Mutating a minibinder against a C-type lectin domain

Our target is a C-type lectin domain-containing protein from Characiphysae, possibly just one domain of it. The binder has 90 residues.

Target sequence: SPFNFNSYSTYNKKKNTEPYILVEEKKSWHDAQRHCRLHHRDLTSVRNKSERKQIEHAVKILHFSRLWIGLFNESWEWSDKSNASFRYWESSQPDNQENNENCATVHTVDQGYWHDENCKKTHPFICHEGEFYSI

Starting binder: MSFDEVLYALVRNPNMKKVRKAYRKAAKKALKRLRKGEISDSELAEEVEKHAKEAEKQAKEQGEENPEAYRKATRSFIKSLIITLIVAEN

Co-folded model of the target and the binder:
Amino acid sequence: SPFNFNSYSTYNKKKNTEPYILVEEKKSWHDAQRHCRLHHRDLTSVRNKSERKQIEHAVKILHFSRLWIGLFNESWEWSDKSNASFRYWESSQPDNQENNENCATVHTVDQGYWHDENCKKTHPFICHEGEFYSI
Amino acid sequence: MSFDEVLYALVRNPNMKKVRKAYRKAAKKALKRLRKGEISDSELAEEVEKHAKEAEKQAKEQGEENPEAYRKATRSFIKSLIITLIVAEN
């Protein structure tokens, strides 16, 4: 087997790691954040139109309907603390149910628009990982 | 191993470098064919699933308690490689 447990270790955040890790196993938003912070870096931010289009294109090809991204909270801030102000909400979103832990998904069947959702729902998600050169 | 542990190993374990390279090469080739219109997105998904099922089969042959975790994690990992390749080629 290519899986060798005697080398299972937490070290080595190295150059050339994959910048995005898709995790298909469904988790609540906070469990997804914890997973990304433990194993990778953080839930991904979507910082501009180019990144949004790239993510939408990729996840459409891969046939996902909804994925957690790192946007959350009443202030709609990024989990990874990115300063990016870019947003791609669907019309009339967010609808602001009085939830202290509003969380955002990308809906690939709605042209990649974002929706707010109850953070306790479970979805697959995308972690940001490692270095990658700007485009 | 759990899904999380298998996926972490695929991403980070230095002993998996050869396996990562092989999956990256396969993903790059499949994505190239998709862009040329030689395969559909459904056919790409089938190729990814083939690799995932082979990983499960090998895990089962090695006596792993949870071979399904290997299938699911391998599928996630290869899909992650595809995302990376799309982003990098922009």

The site centres on the target's strand from Y20 to V23 and the acidic E24 and E25 just beyond. Around these lie its N-terminal loop, E129, a helix bearing H35 and H39, and another running through Q54 to L62. All structures are computed rather than measured, and each effect we discuss reflects how a prediction rates the interface.

1. We begin with S80→V, which scores far below the starting design. The serine, in binder helix 4, rests against target I21 and hydrogen-bonds to the backbone of L22. Valine cannot make that bond, a likely reason why the variant has no reliable pose.

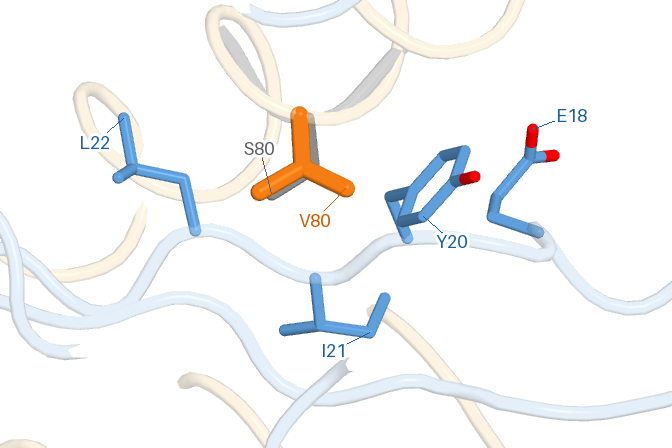
S80→V near target I21 and L22, with the old side chain gray, the new one orange and target residues blue. Throughout, dashed lines are the polar contacts of just the one model drawn; the text follows the consensus of the predictions, so the two can differ.

2. E5→Y is predicted to bind far more weakly than the start. This helix 1 glutamate has no consistent partner on the target, yet with tyrosine the binder cannot be placed confidently. The contacts don't tell us why.

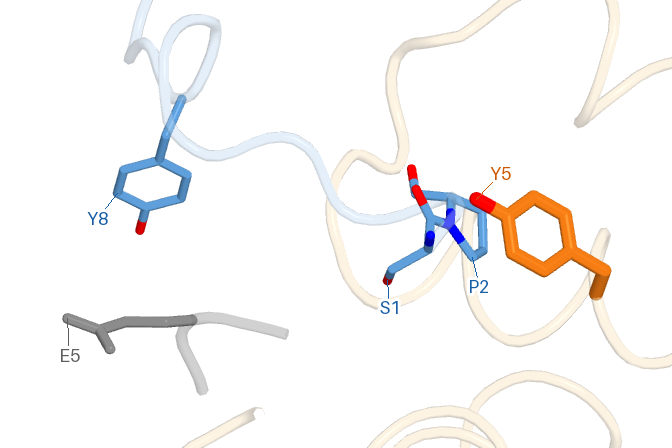
E5→Y with target S1, P2 and Y8.

3. K79→I is inferior by the score. In helix 4, the lysine lies against target L22, L62 and F64 and forms a salt bridge with E24. Isoleucine keeps only L22 and L62, while binder I82 and I83 lose touch with L62. This spot seems to suit a long, greasy stem with a charged tip.

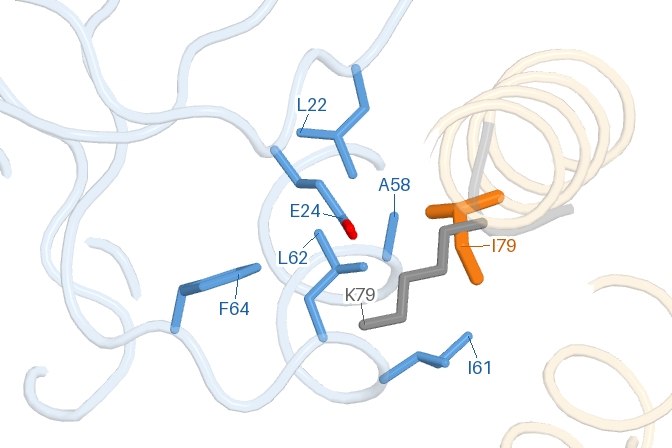
K79→I with target L22, E24, L62 and F64.

4. L34→Y scores about level with the start, which remains the running best. Either side chain reaches from helix 2 to target I61. Binder K79 gains a hydrogen bond to the backbone of target L62 but loses its packing against E24.

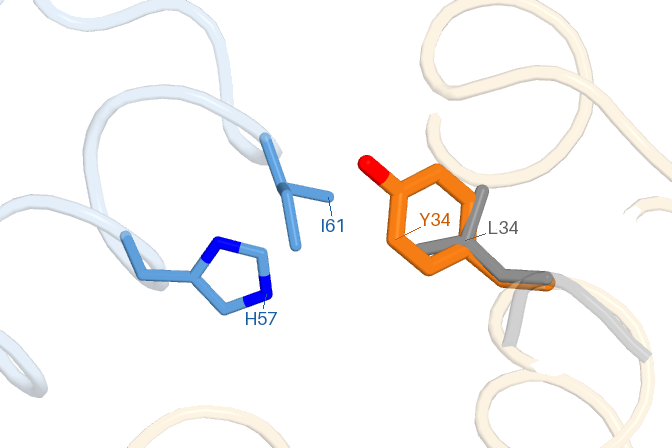
L34→Y beside target H57 and I61.

5. With M16→K, we get a much poorer predicted binder and an uncertain pose. The methionine sits in a binder loop against target F3, and that aromatic ring probably prefers a nonpolar neighbour to a charged one.

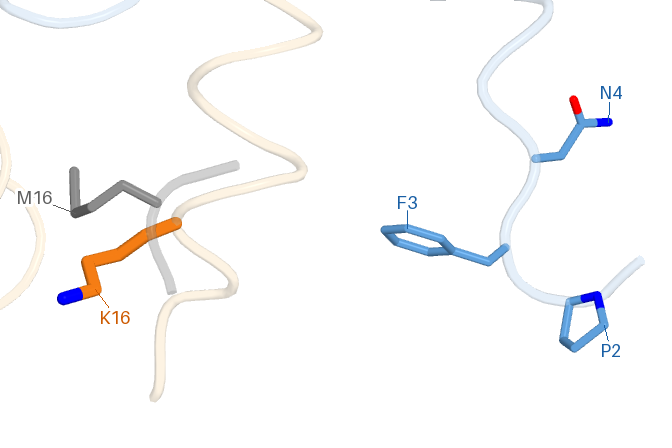
M16→K with target P2, F3 and N4.

6. L44→D is predicted to stabilize the complex and becomes the running best. This loop position only grazes target I61, before and after. Trading leucine for aspartate might suit the binder's own surface, but the contacts leave the gain unexplained.

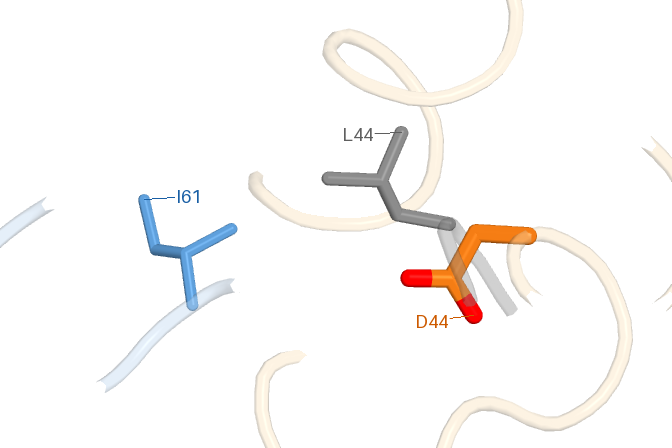
L44→D near target I61.

7. R12→Q falls far below the running best by the score. The helix 1 arginine forms a salt bridge with target E129. Glutamine hydrogen-bonds to E129 and touches target Y11 and K13, but these contacts apparently cannot replace the charge pair.

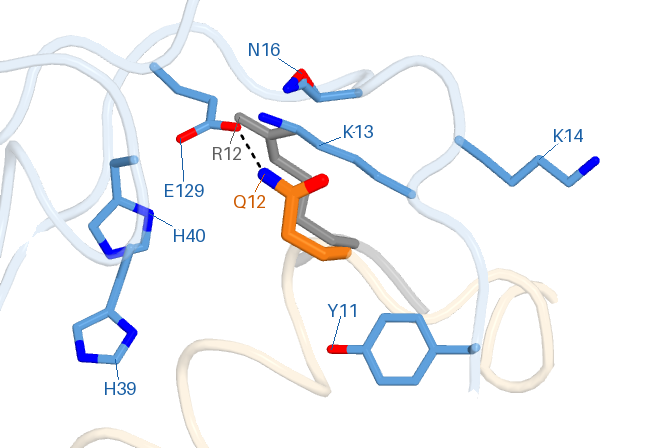
R12→Q with target Y11, K13 and E129.

8. For K72→H, the prediction is weaker binding. Both residues, in helix 4, barely reach target E24, so the contacts say little. A full positive charge may simply be more useful near this acidic patch.

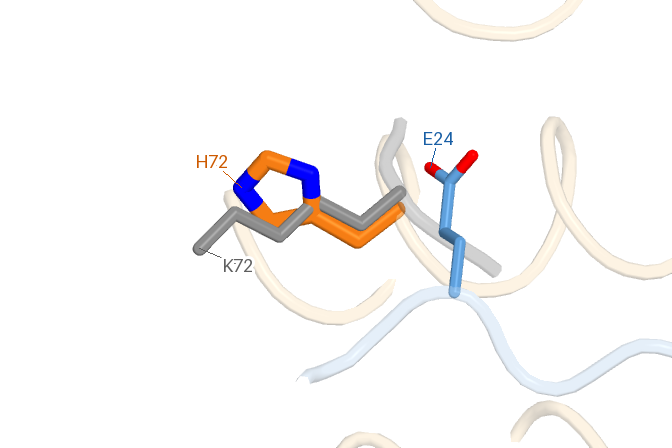
K72→H near target E24.

9. F3→Y is superior by the score, and we carry it forward with D44. In binder helix 1, the phenylalanine lies against target V23 and E25. Tyrosine stays against E25 and adds a hydrogen bond to the backbone of E24, plausibly the source of the gain. Meanwhile binder R75 loses its salt bridge to E24, and binder S76 moves its hydrogen bond from that residue's backbone to its side chain.

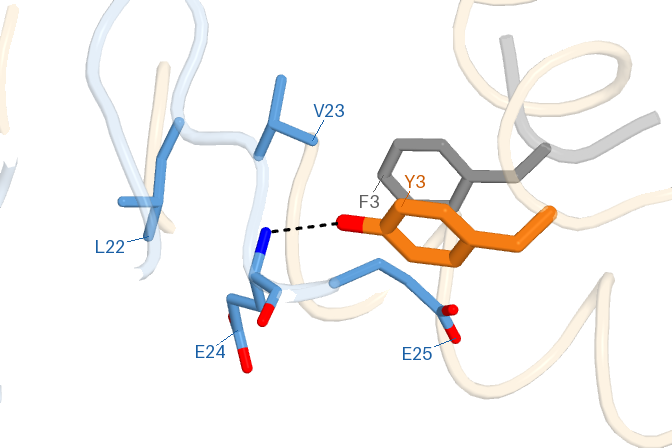
Binder F3→Y with target V23, E24 and E25.

10. Y8→M/A88→M is predicted to destabilize the complex greatly. At binder position 8, in helix 1, methionine still touches target H39, though without an aromatic ring. In helix 4, A88 brushes target T17, while M88 finds no stable partner. Binder R12 gains a hydrogen bond to the H39 backbone, and binder R24 leaves target I135. We cannot divide the loss between the two mutations.

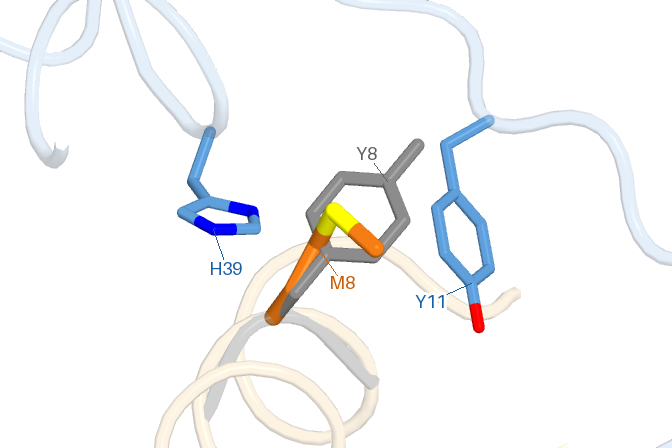
Binder Y8→M with target Y11 and H39.

11. Y3→H/D4→P scores far below the running best, and no dependable pose emerges. The mutations replace the tyrosine bonded to target E24 and an aspartate that pairs with target K27 and touches H35. Proline could also disturb the start of helix 1. Either mutation, or both, could be responsible.

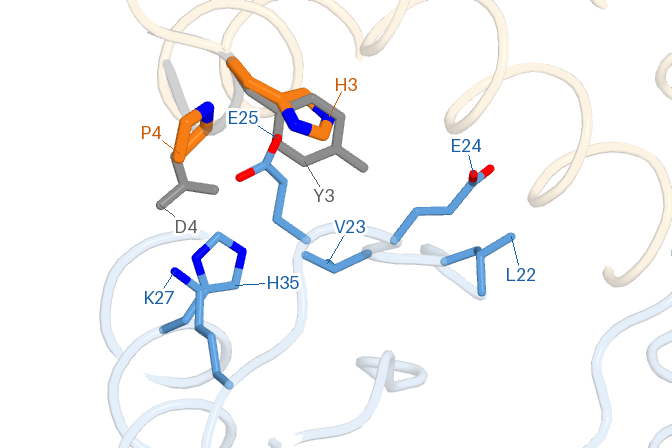
Y3→H/D4→P with target E24, E25, K27 and H35.

12. Y3→S is a far poorer predicted binder. Serine scarcely reaches target E25 and loses the bond to the E24 backbone, and binder S76 lets go of E24 too. A hydroxyl alone is apparently not enough: the ring seems necessary for packing and reach.

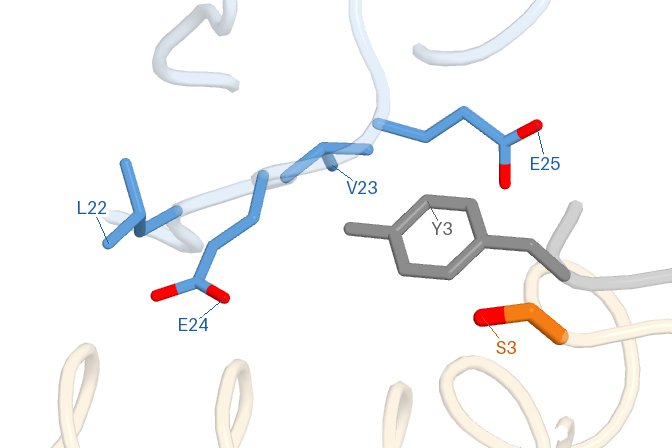
Y3→S with target V23, E24 and E25.

13. D41→F/S80→Q is greatly inferior by the score, with the binder's placement left uncertain. The loop aspartate touches target H63, and the serine bonds to the backbone of target L22. Since valine at 80 also scores poorly, larger residues may not fit against the strand, but this pair does not isolate that effect.

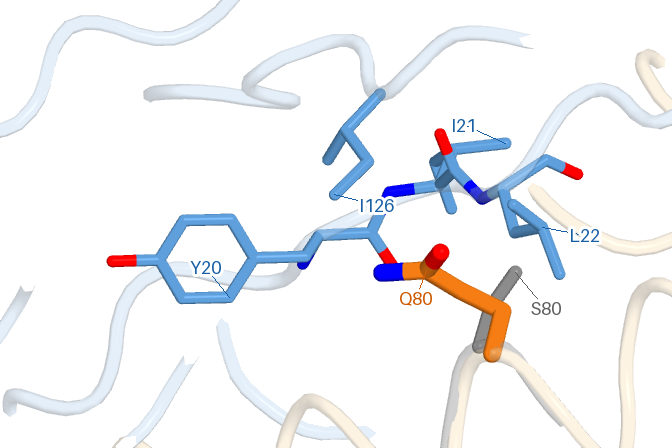
S80→Q with target Y20, I21 and L22.

14. F77→T is predicted to bind much more weakly and yields no trustworthy pose. The helix 4 phenylalanine touches I135, the target's last residue. Small, β-branched threonine gives up that large ring and is less at home in a helix, and either could matter.

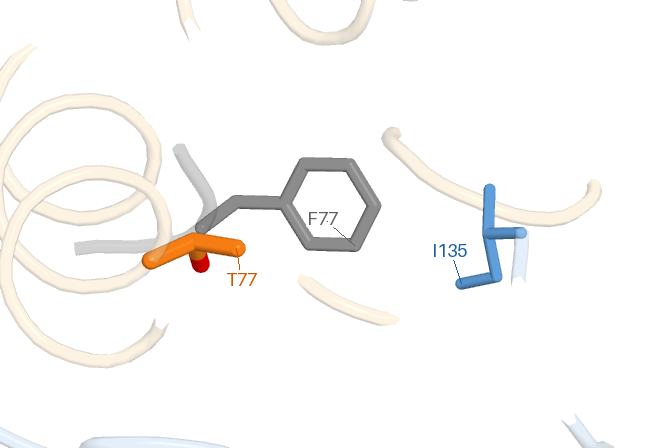
F77→T near target I135.

15. I83→K scores far below the running best, again without a settled pose. From helix 4, the isoleucine nestles among target Y20, A58 and L62. Lysine would probably have to bury its charge in this hydrophobic pocket.

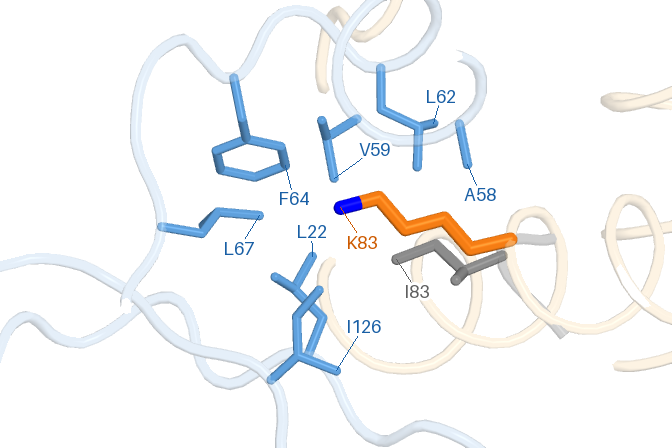
I83→K with target L22, A58, L62 and F64.

16. R12→N is predicted to destabilize the complex. Asparagine loses the salt bridge and only skims target K15, H39 and E129, while binder V11 loses contact with E129. Both neutral replacements thus point to the value of the charge, though the contacts don't explain why asparagine costs less than glutamine.

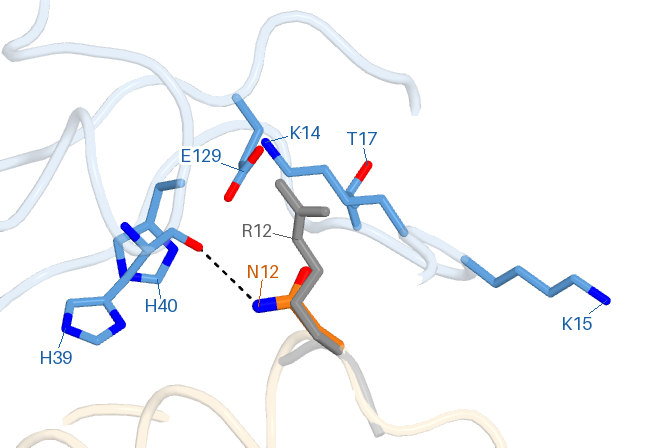
R12→N with target K15, H39 and E129.

17. R20→M/R24→I is far inferior by the score and cannot be positioned with confidence. Both helix 2 arginines touch target I135, and R24 hydrogen-bonds to its backbone. Nonpolar replacements cannot make that bond and remove two positive charges near the target's C-terminus, but their separate effects are unknown.

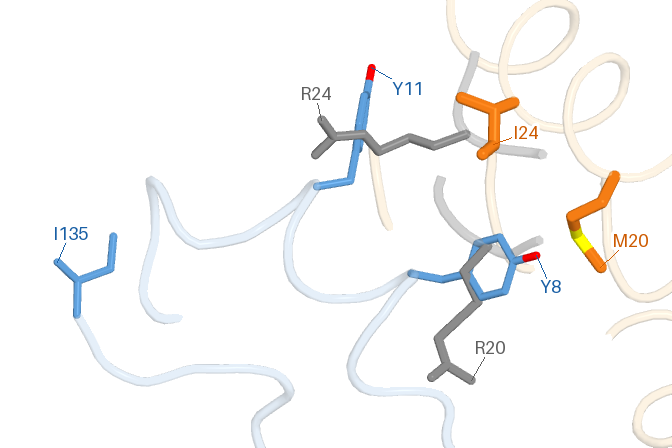
R20→M/R24→I with target Y8, Y11 and I135.

18. L34→Y/F77→Y is predicted to bind more tightly and becomes the running best. Where L34 touches only target I61, Y34 spreads across I61, L62 and H63. Y77 trades the contact with target I135 for a hydrogen bond to E18. Binder M1 now meets target F5, and the backbone of binder S40 bonds to H63, while binder V11 and R24 lose E129 and I135 respectively. L34→Y alone made little difference on the starting design, so the gain may come from Y77, the pairing or the changed background.

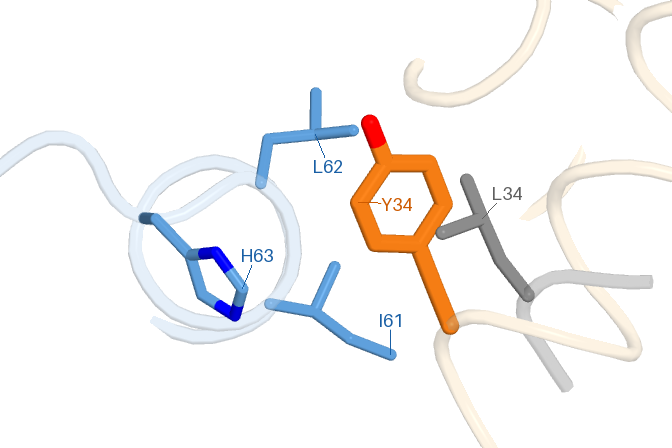
L34→Y with target I61, L62 and H63.

This last design is the overall best. It carries F3→Y/L34→Y/L44→D/F77→Y and scores far above the start, with a confidently predicted interface.

Final binder: MSYDEVLYALVRNPNMKKVRKAYRKAAKKALKRYRKGEISDSEDAEEVEKHAKEAEKQAKEQGEENPEAYRKATRSYIKSLIITLIVAEN

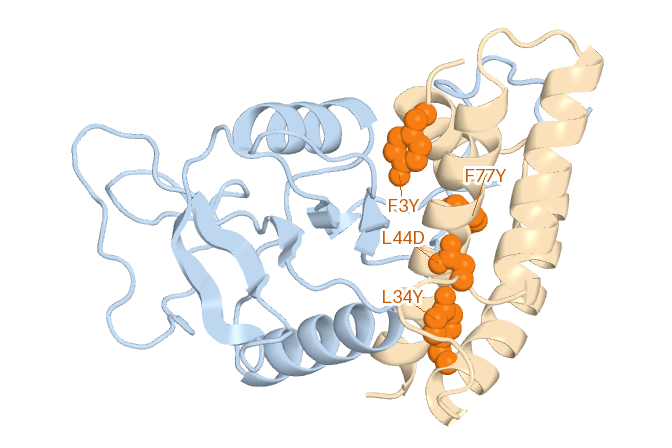
The final complex, with the target pale blue, the binder pale orange and the mutated side chains as orange spheres.

So what does this target want? Along binder helix 4, the predictions favor a small hydrogen-bonding serine at 80 against the target's strand, a hydrophobic residue at 83 for the pocket of Y20, A58 and L62, and an aromatic ring at 77. They favor a nonpolar residue at binder 16 against target F3, and tyrosine at binder 3 to reach the E24 backbone.

Around that core, they favor positive charges facing the target's glutamates: binder R12 for E129, K79 for E24, and K72, which pairs with E25 in the final model. Tyrosines at 34 and 77 are favored together, and aspartate at 44 for reasons that remain unclear.

The predictions argue against putting charges on the hydrophobic contacts, neutralizing those salt bridges, enlarging residue 80, or giving up the rings at 3 and 77. And as binder E5 shows, a position with no steady target contact is not necessarily free to change.